# Tuning an antibody Fv against a UspA-like protein

The target is a UspA-like protein from Saccharomonospora, a member of the universal stress protein family. The site covers several strands, the helices flanking them and nearby loops.

Target sequence: MPGDTPTGGTIVVGIDGSPASRQALRWACFQAEITEASVLAMSVREESELLPGSEFALRQRGAWRDDDAVRAALHRDVGMVATSAPVRELVVTGEPADELLAAAADADLLVLGAHGYRALSTTPLGGVATECVRRAVCPLVLVPAAPAR

Starting Fv: VH: DVQLQESGPSLVKPSQTLSLTCSVTGDSKRRRSSSWIRKFPGNRLEYMGYVFGKVGADYNPSLKSRISITRDTSKNQYYLDLNSVTTEDTATYYCANFDLRYWGQGTLVTVSA VL: DIVLTQSPATLSVTPGNSVSLSCRASQSGNNFVHWYQQKSHESPRLLIKATSTLNSGIPSRFSGSGSGTDFTLSINSVETEDFGMYFCQQLHGNLVTFGGGTKLEIK

Folding the sequences together gives this model.
């Protein structure tokens, strides 16, 4: 068995600005340093359910951020992590679990916060994390937000 | 553990589209992305953009209006299209992997009337 | 947003002597610098990753240091195969930036 394949792999981490997703990013960067992997930090803009392809497709039942705002937020979160690992940033539009799983198909590890931005409640897992667990195509790591104490 | 090879025309006329192919062999996990970099006369390097898997591409803002990087997932080939070239696009074009550890040999493209 | 300034542009050295190449970033922070070598008619080769980590297969006479905005590549006892171009590189956000290069040539 070649034990020489672990170096240079790719870790995909999902970032939505939540505390858990920021912890997931830190954990992924630490793992990438140890394993000499690269990190793809990925944010997903949800599509509007109203009109596919419309300029108003950026609207949905909640607040939408425009593309530049999502890119800026991702950039800030990545910039807050001191890491020697290479981290690339990507913003895509679509359903969060679908897009994260599509990226995971070309990755060695998928890392997510246990809760997303909207899940500031006491629920055990956010909806995106639950869906990714059910449909995982590579190893998956769920990272909780830092405990209050 | 990955090998990259650029191919395409060495001479392109102004206003045309420069189209290059990056063929990638070796480690299957490292064949899933491609970055493009060019070196101008005078040895200045410029990052152009990358694509990862089938999920998306990202580009140097200075080129964003003219550049497209795409992947043929069945062939492990990556394509660079640069529209509306001028003589200032004369450079050696390289493809590289996601973390810029492995580079192709480069191909010189001259833009001239 | 980041400009990497390399100095000197050209450095002439007699083999056996040691040299240092400078790379200065226009912004400070938690950035790391990578160093590449490109010899005539060859593709760039990664020498140093993350400011100071020697890439696999690179001779130990190469070393990197620095922090903040100032980074240095050092070559102890230059050998004839070391002549060529040297580039520093940073990934800042989603933008890959290269320095202008230092040409290392025989004196």
């Amino acid at each position: 068995m070649p034990g020489d394949t672990p170096t240079g792999g790719t870790i995909v981490v999902g970032i939505d600005g939540s505390p858990a997703s920021r912890q997931a990013l830190r954990w992924a960067c630490f793992q990438a340093e140890i394993t000499e992997a690269s990190v793809l930090a990925m944010s997903v803009r949800e599509e509007s359910e109203l009109l596919p392809g419309s300029e108003f497709a950026l609207r949905q039942r909640g607040a939408w951020r425009d593309d530049d705002a999502v890119r800026a937020a991702l950039h800030r979160d990545v910039g807050m992590v001191a890491t020697s690992a290479p981290v690339r940033e990507l913003v895509v539009t679509g359903e969060p679990a679908d897009e994260l799983l599509a990226a995971a198909a070309d990755a060695d590890l998928l890392v997510l916060g246990a809760h997303g931005y909207r899940a500031l409640s006491t629920t055990p897992l956010g909806g995106v994390a639950t869906e990714c667990v059910r449909r995982a195509v590579c190893p998956l790591v769920l990272v909780p937000a830092a405990p209050a104490r | 553990d990955v090998q990259l090879q650029e191919s395409g025309p060495s001479l392109v006329k102004p206003s045309q589209t420069l189209s290059l192919t990056c063929s990638v062999t070796g480690d299957s996990k490292r064949r899933r992305s491609s970055s493009w970099i060019r070196k101008f006369p005078g040895n200045r390097l410029e990052y152009m953009g990358y694509v990862f898997g089938k999920v998306g591409a990202d580009y140097n803002p200075s080129l964003k209006s003219r550049i497209s990087i795409t992947r043929d997932t069945s062939k492990n080939q990556y394509y660079l299209d640069l529209n509306s070239v001028t003589t200032e696009d004369t450079a050696t074009y390289y493809c590289a992997n996601f973390d810029l550890r492995y580079w192709g040999q480069g191909t010189l493209v001259t833009v001239s009337a | 947003d980041i400009v990497l300034t390399q100095s000197p542009a050209t450095l002439s050295v007699t083999p056996g002597n040691s040299v240092s190449l400078s790379c200065r970033a226009s912004q400070s922070g938690n950035n790391f610098v990578h160093w590449y070598q490109q010899k005539s008619h060859e593709s760039p080769r990664l020498l140093i990753k993350a400011t100071s980590t020697l890439n696999s297969g690179i001779p130990s006479r190469f070393s990197g240091s620095g922090s903040g905005t100032d980074f240095t590549l050092s070559i102890n006892s230059v050998e004839t195969e070391d002549f060529g171009m040297y580039f520093c590189q940073q990934l800042h956000g989603n933008l890959v930036t290269f320095g202008g290069g230092t040409k290392l040539e025989i004196k």

Binder residues are marked HC (heavy chain) or LC (light chain), and unmarked residues belong to the target. Numbering runs sequentially along each chain rather than following an antibody scheme. All structures and effects on binding described here come from computation, not experiment.

At the outset, HC Phe98 lies against Ser38, Val39, Leu40 and Arg88, while HC Phe52 and HC Val55 cover neighbouring, largely nonpolar surface. Each variant is built on and compared with the incumbent, the best design so far.

## Variant 1

With LC Leu95Arg, the modelled interface improves. The leucine in CDR-L3 has no lasting target contact, whereas the longer, polar arginine rests against helical His75 and hydrogen-bonds to it. LC Gly93 also gains a backbone hydrogen bond with Val87. These additions plausibly explain the gain, and the variant becomes the incumbent.

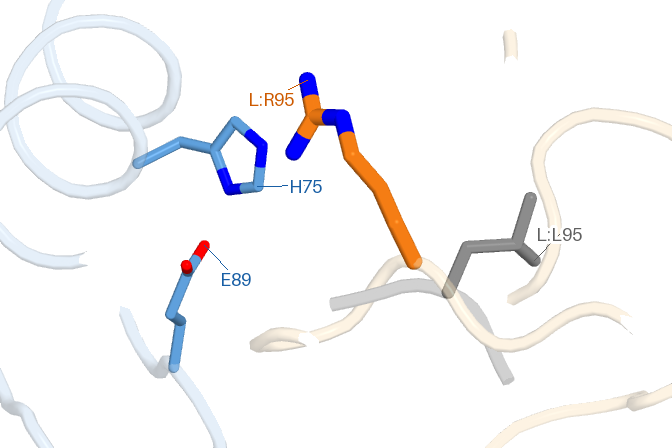
LC Leu95Arg near His75 and Glu89, with the old side chain gray, the new one orange and target residues blue. Each close-up shows one of several predicted models, with close polar atoms joined by dashes; a bond that most other predictions lack is treated as absent in the text.

## Variant 2

HC Phe98Met/LC Arg95Leu/LC Val96Ile is expected to be a weaker binder. In CDR-H3, methionine keeps the backbone hydrogen bond to Arg88 but loses the ring's packing against Val39 and Leu40. Restoring LC Leu95 gives up His75, while LC position 96 only grazes Arg88 either way. Either loss could contribute, and the incumbent stays.

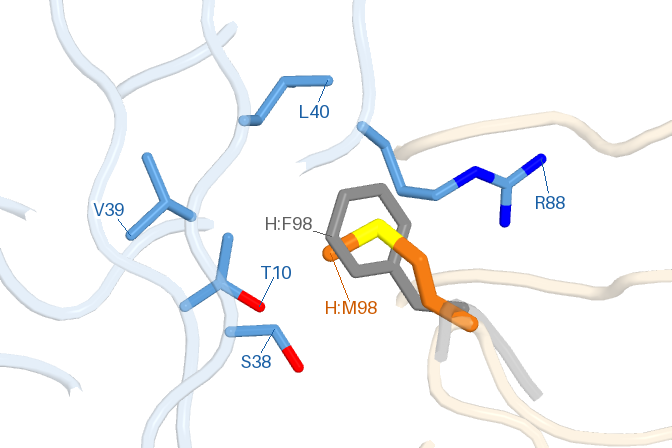
HC Phe98Met beside Ser38, Val39, Leu40 and Arg88.

## Variant 3

Predicted affinity falls with HC Arg30Leu/LC Leu91Ile/LC Asn94Asp. HC Leu30 adds contact with Gly8, and LC Ile91 with Pro86. However, LC Asp94 trades the asparagine's hydrogen bond to the Glu89 backbone for one to His75, and brings a negative charge close to Glu89. Repulsion may outweigh the added packing.

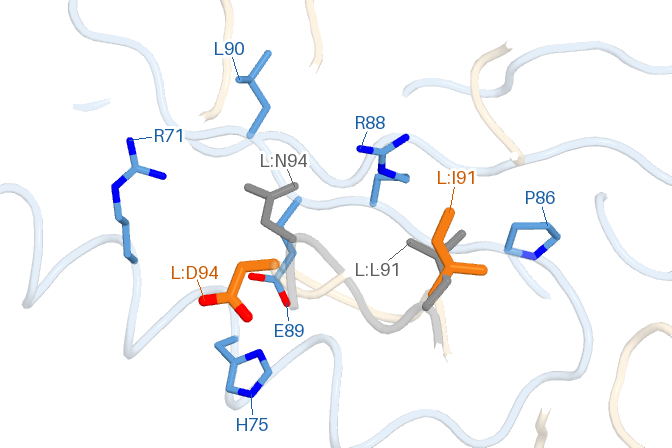
LC Asn94Asp and LC Leu91Ile near His75, Pro86, Arg88 and Glu89.

## Variant 4

On introducing HC Arg31Ile/HC Val55Ile/HC Phe98Ala, the modelled interface deteriorates. HC Ala98 retains the backbone bond to Arg88 but is too small to cover the strands as phenylalanine does, a likely cost. HC Ile55 exchanges Met42 for Leu90, and HC position 31 makes no persistent contact in either form.

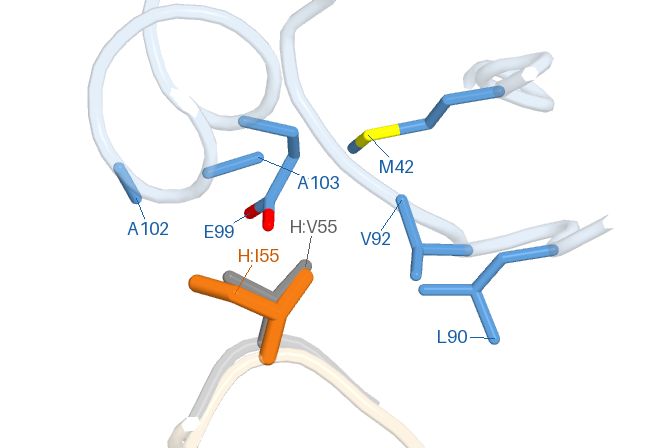
HC Val55Ile among Met42, Leu90, Ala102 and Ala103.

## Variant 5

HC Lys29Arg leaves predicted affinity about the same. This CDR-H1 lysine has no stable partner in the incumbent, and arginine merely brushes the target's N-terminal stretch and Asp108. The mutation is not kept.

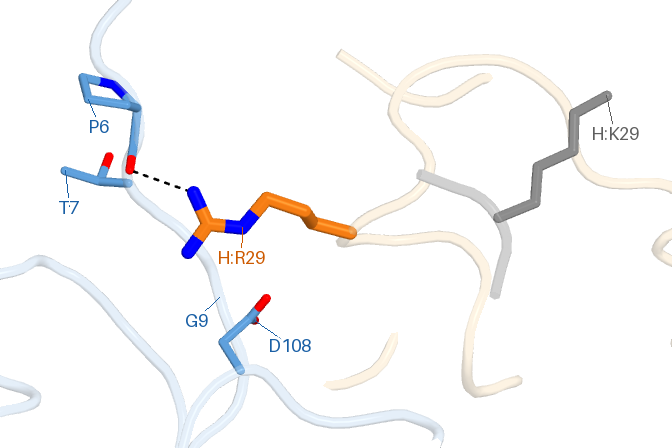
HC Lys29Arg near Pro6, Thr7 and Asp108, with the old binder laid onto the new pose.

## Variant 6

HC Arg30His/LC Asn31Lys/LC Phe32Pro/LC His92Asp is expected to be a stronger binder. In CDR-L1, the previously unengaged position 31 now hydrogen-bonds through lysine to the Val78 backbone, and HC His30 lightly touches Gly8. Elsewhere, HC Arg32 gains a salt bridge with Asp108 and HC Phe52 reaches Val12.

Meanwhile, LC Pro32 loosens contact with Thr83 and Ser84, and LC Asp92 with His75. No single mutation can be credited, and all four enter the incumbent.

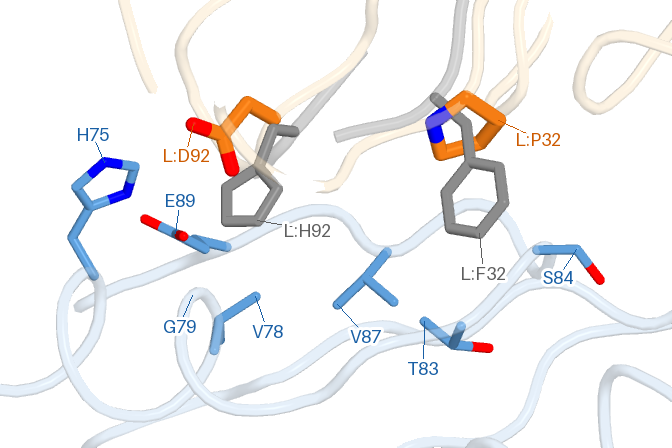
LC Phe32Pro and LC His92Asp near His75, Thr83, Ser84 and Glu89.

## Variant 7

Tried on this new background, HC Lys29Arg makes no appreciable difference to predicted affinity. Lysine now rests on Gly9, and arginine adds packing and a hydrogen bond at the Thr7 backbone. Bonds to a probably flexible terminus may be worth little. The incumbent stands.

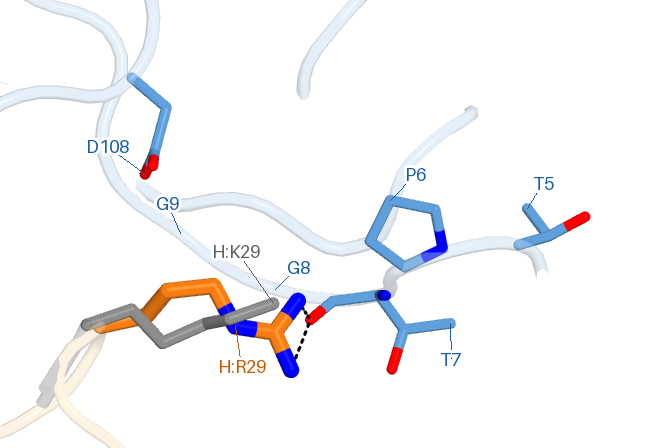
HC Lys29Arg beside Thr7, Gly8 and Gly9.

## Variant 8

Predicted affinity rises with HC Lys29Arg/HC Arg32Gly/HC Lys54Asn. HC Arg29 lies against both Gly9 and Asp108, while HC Gly32 surrenders the old arginine's bonds to Asp106 and Asp108. HC position 54 only skims Asp106, before and after.

Elsewhere, HC His30 hydrogen-bonds to the Gly8 backbone and HC Arg101 to the Glu36 backbone, and HC Phe98 reaches Thr10, although LC Arg95 lets go of His75. Removing a bulky side chain may let the heavy chain settle differently. Since HC Lys29Arg alone is neutral, the gain probably needs at least one of its companions. All three are carried forward.

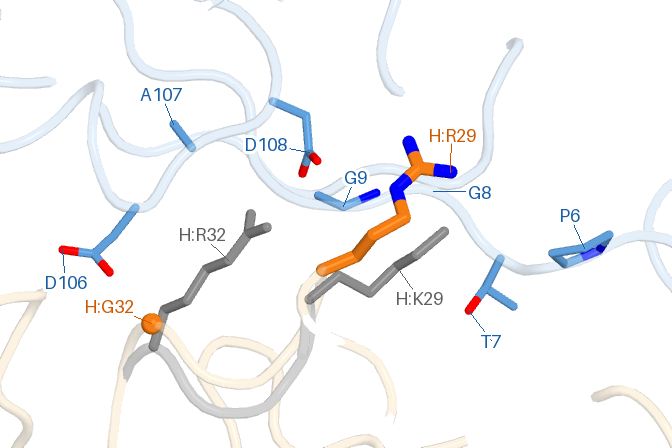
HC Lys29Arg and HC Arg32Gly near Gly9, Asp106 and Asp108.

## Variant 9

With LC Ala50His, the modelled interface is essentially unchanged. The larger CDR-L2 side chain turns a glancing contact with Ser84 into packing, but covering this small polar loop residue apparently earns little. Alanine stays.

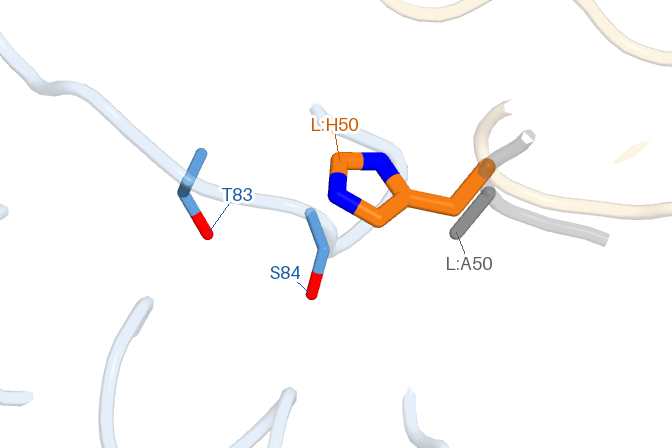
LC Ala50His beside Thr83 and Ser84.

## Variant 10

HC Ser34Ala/HC Phe98Leu/LC Ser52Thr/LC Asn55Val is expected to bind about as well as the incumbent, which stays. HC Leu98 holds on to Arg88 but loses Thr10, Ser38, Val39 and Leu40. The other mutated positions have no lasting target contact. HC Tyr50 picks up Leu40 and LC Gly93 bonds to Arg88, perhaps compensating. The phenylalanine ring thus seems dispensable in some settings.

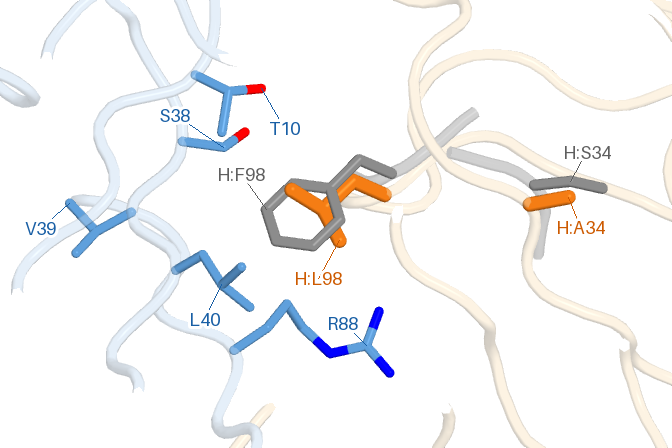
HC Phe98Leu and HC Ser34Ala with Thr10, Leu40 and Arg88.

## Variant 11

Predicted affinity falls sharply for HC Val55Met/LC Lys31Ser/LC Leu91Ile/LC Asp92Gln. HC Met55 extends valine's contacts to Leu90 and Glu99, but LC Ile91 loses leucine's close fit against Pro86 and Arg88. LC Ser31 drops faint contacts with Val78 and Gly79, and LC Gln92, like the aspartate, just grazes His75.

HC Tyr47 also stops packing against Arg88, and LC Asn94 loses its bond to Glu89. A looser hold on this strand may be the main cost.

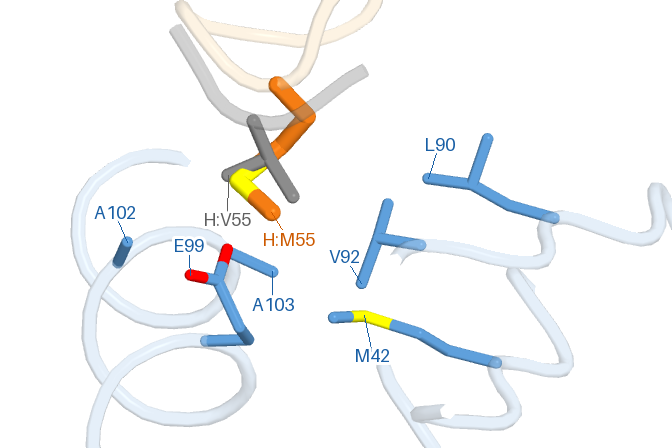
HC Val55Met among Met42, Leu90, Val92, Glu99 and Ala103.

## Variant 12

On its own, LC Lys31Ser leaves predicted affinity roughly level and is not adopted. The light contacts with Val78 and Gly79 vanish and LC Asn94 again loses its Glu89 bond, while LC Asn30 gains one to the Gly79 backbone. Neither this mutation nor that lost bond seems enough to explain variant 11.

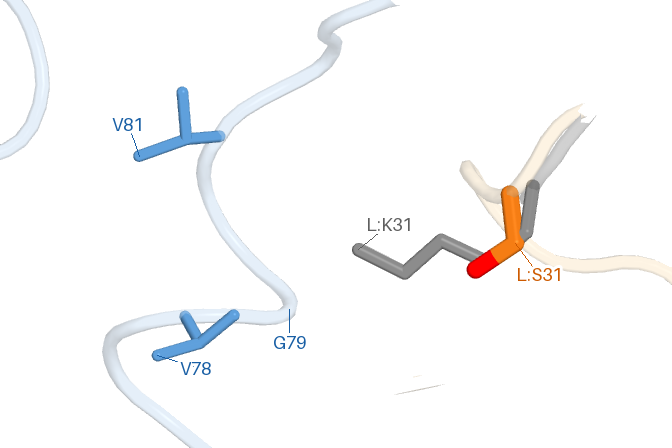
LC Lys31Ser near Val78 and Gly79.

## Variant 13

HC Gly53Lys/HC Arg101Thr/LC Gly93Asp is expected to be a much weaker binder. Unlike glycine, HC Lys53 hydrogen-bonds to the backbone of Ala103 and Ala105. But HC Thr101 loses the arginine's bond to Glu36, LC Asp93 loses light contacts from Val87 to Glu89, and HC Arg29 and HC His30 release their partners. Replacing two glycines may distort the loops, though their effects cannot be separated.

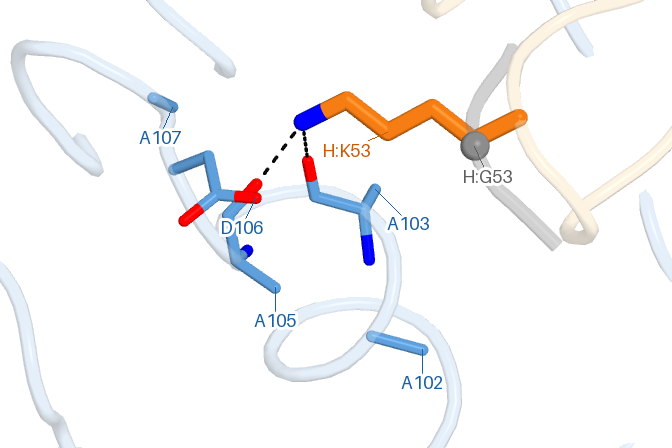
HC Gly53Lys beside Ala103, Ala105 and Asp106.

## Variant 14

The modelled interface deteriorates with HC Asp99Gly. The CDR-H3 aspartate hydrogen-bonds to Ser38 and sits against both it and Pro86, whereas glycine hardly reaches Ser38. Packing of HC Tyr47 on Arg88 and the HC Arg101 bond to Glu36 also disappear. As this mutation comes alone, the cost belongs to it, probably through lost contacts and a more flexible loop.

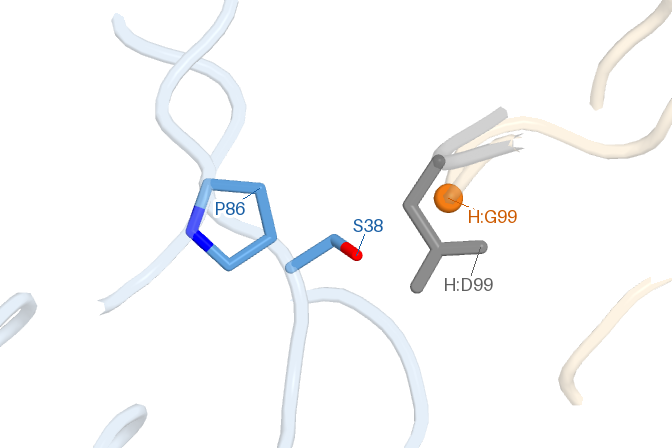
HC Asp99Gly beside Ser38 and Pro86.

## Variant 15

For LC Asn30His, predicted affinity holds steady. Neither side chain engages the target consistently, so there is little to gain or lose, and asparagine remains.

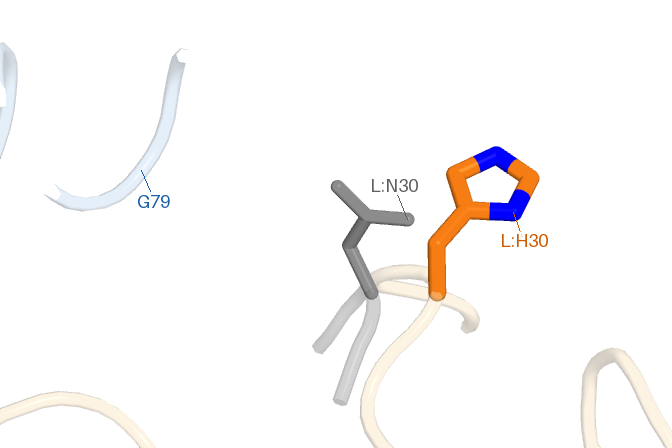
LC Asn30His near Gly79.

## Variant 16

HC Arg29Lys/HC Tyr50Asn/LC Asn94His lowers predicted affinity. HC Lys29 exchanges Asp108 for Gly8. HC Asn50 still meets Arg88 but lacks tyrosine's reach to the Glu89 backbone, and LC His94 gives up its own hydrogen bond there. Losing both bonds, along with the salt bridge from HC Asp58 to Arg71, is a plausible cause.

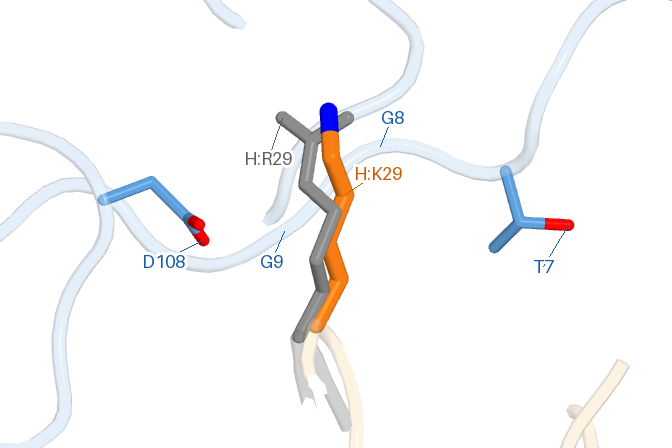
HC Arg29Lys near Gly8, Gly9 and Asp108.

## Variant 17

With HC Ala57Ser/HC Asp99Asn/LC Pro32Lys/LC Asp92Tyr, the modelled interface deteriorates markedly. HC Asn99 keeps the hydrogen bond to Ser38 but loses the packing there and on Pro86. HC Ser57, LC Lys32 and LC Tyr92 contact Leu90, Ser84 and His75, respectively, much as their predecessors do. HC His30 and HC Arg101 lose their bonds to the target backbone, but the contacts do not fully explain so large a drop.

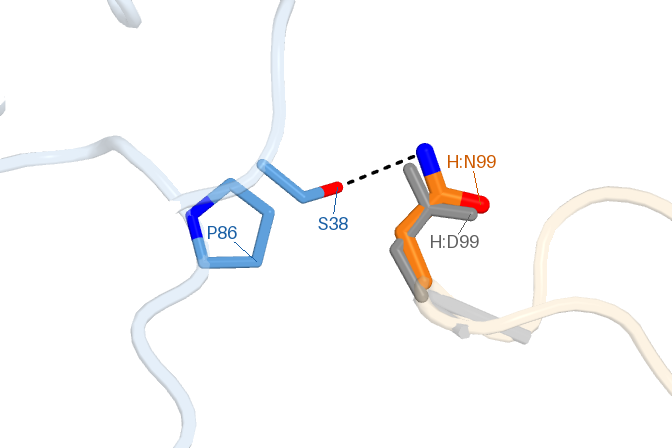
HC Asp99Asn beside Ser38 and Pro86.

## The resulting design

The best design is variant 8, which combines the mutations of variants 1, 6 and 8. It is expected to be a much stronger binder than the starting Fv, and its interface is modelled with confidence.

Final Fv: VH: DVQLQESGPSLVKPSQTLSLTCSVTGDSRHRGSSSWIRKFPGNRLEYMGYVFGNVGADYNPSLKSRISITRDTSKNQYYLDLNSVTTEDTATYYCANFDLRYWGQGTLVTVSA VL: DIVLTQSPATLSVTPGNSVSLSCRASQSGNKPVHWYQQKSHESPRLLIKATSTLNSGIPSRFSGSGSGTDFTLSINSVETEDFGMYFCQQLDGNRVTFGGGTKLEIK

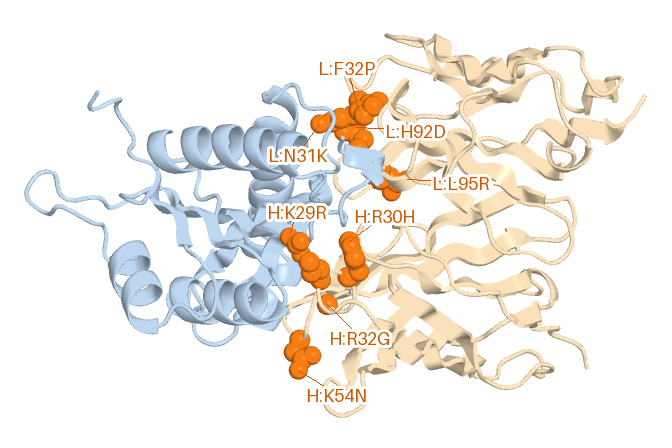
The final complex, with the target pale blue, the binder pale orange and side chains that differ from the start shown as orange spheres.

## What this target wants

The predictions favor a close hold on the stretch from Pro86 to Glu89. HC Ser35 and HC Tyr47 hydrogen-bond to Arg88, HC Phe98 and LC Leu91 pack against it, and HC Tyr50 and LC Asn94 bond to the Glu89 backbone. HC position 98 appears to suit a sizeable hydrophobic residue, either phenylalanine or, in one combination, leucine. Aspartate at HC position 99, facing Ser38 and Pro86, is supported by a single-mutation comparison.

HC Phe52 and the compact HC Val55 cover the nonpolar surface around Val12, Leu40, Met42 and Ala103. Complementary charges complete the interface: HC Asp58 with Arg71, HC Arg71 with Asp106, and LC Lys49 with Glu36. In CDR-H1, the models favor HC Arg29, HC His30 and HC Gly32 in combination. Arginine at LC position 95 beats leucine early on, although its His75 contact does not persist.

The predictions argue against glycine at HC position 99. More tentatively, since these mutations come in groups, they discourage acidic residues at LC positions 93 and 94, isoleucine at LC position 91, and larger side chains at HC positions 53 and 55. Extra contact with Thr7 or Ser84 alone brings no predicted benefit.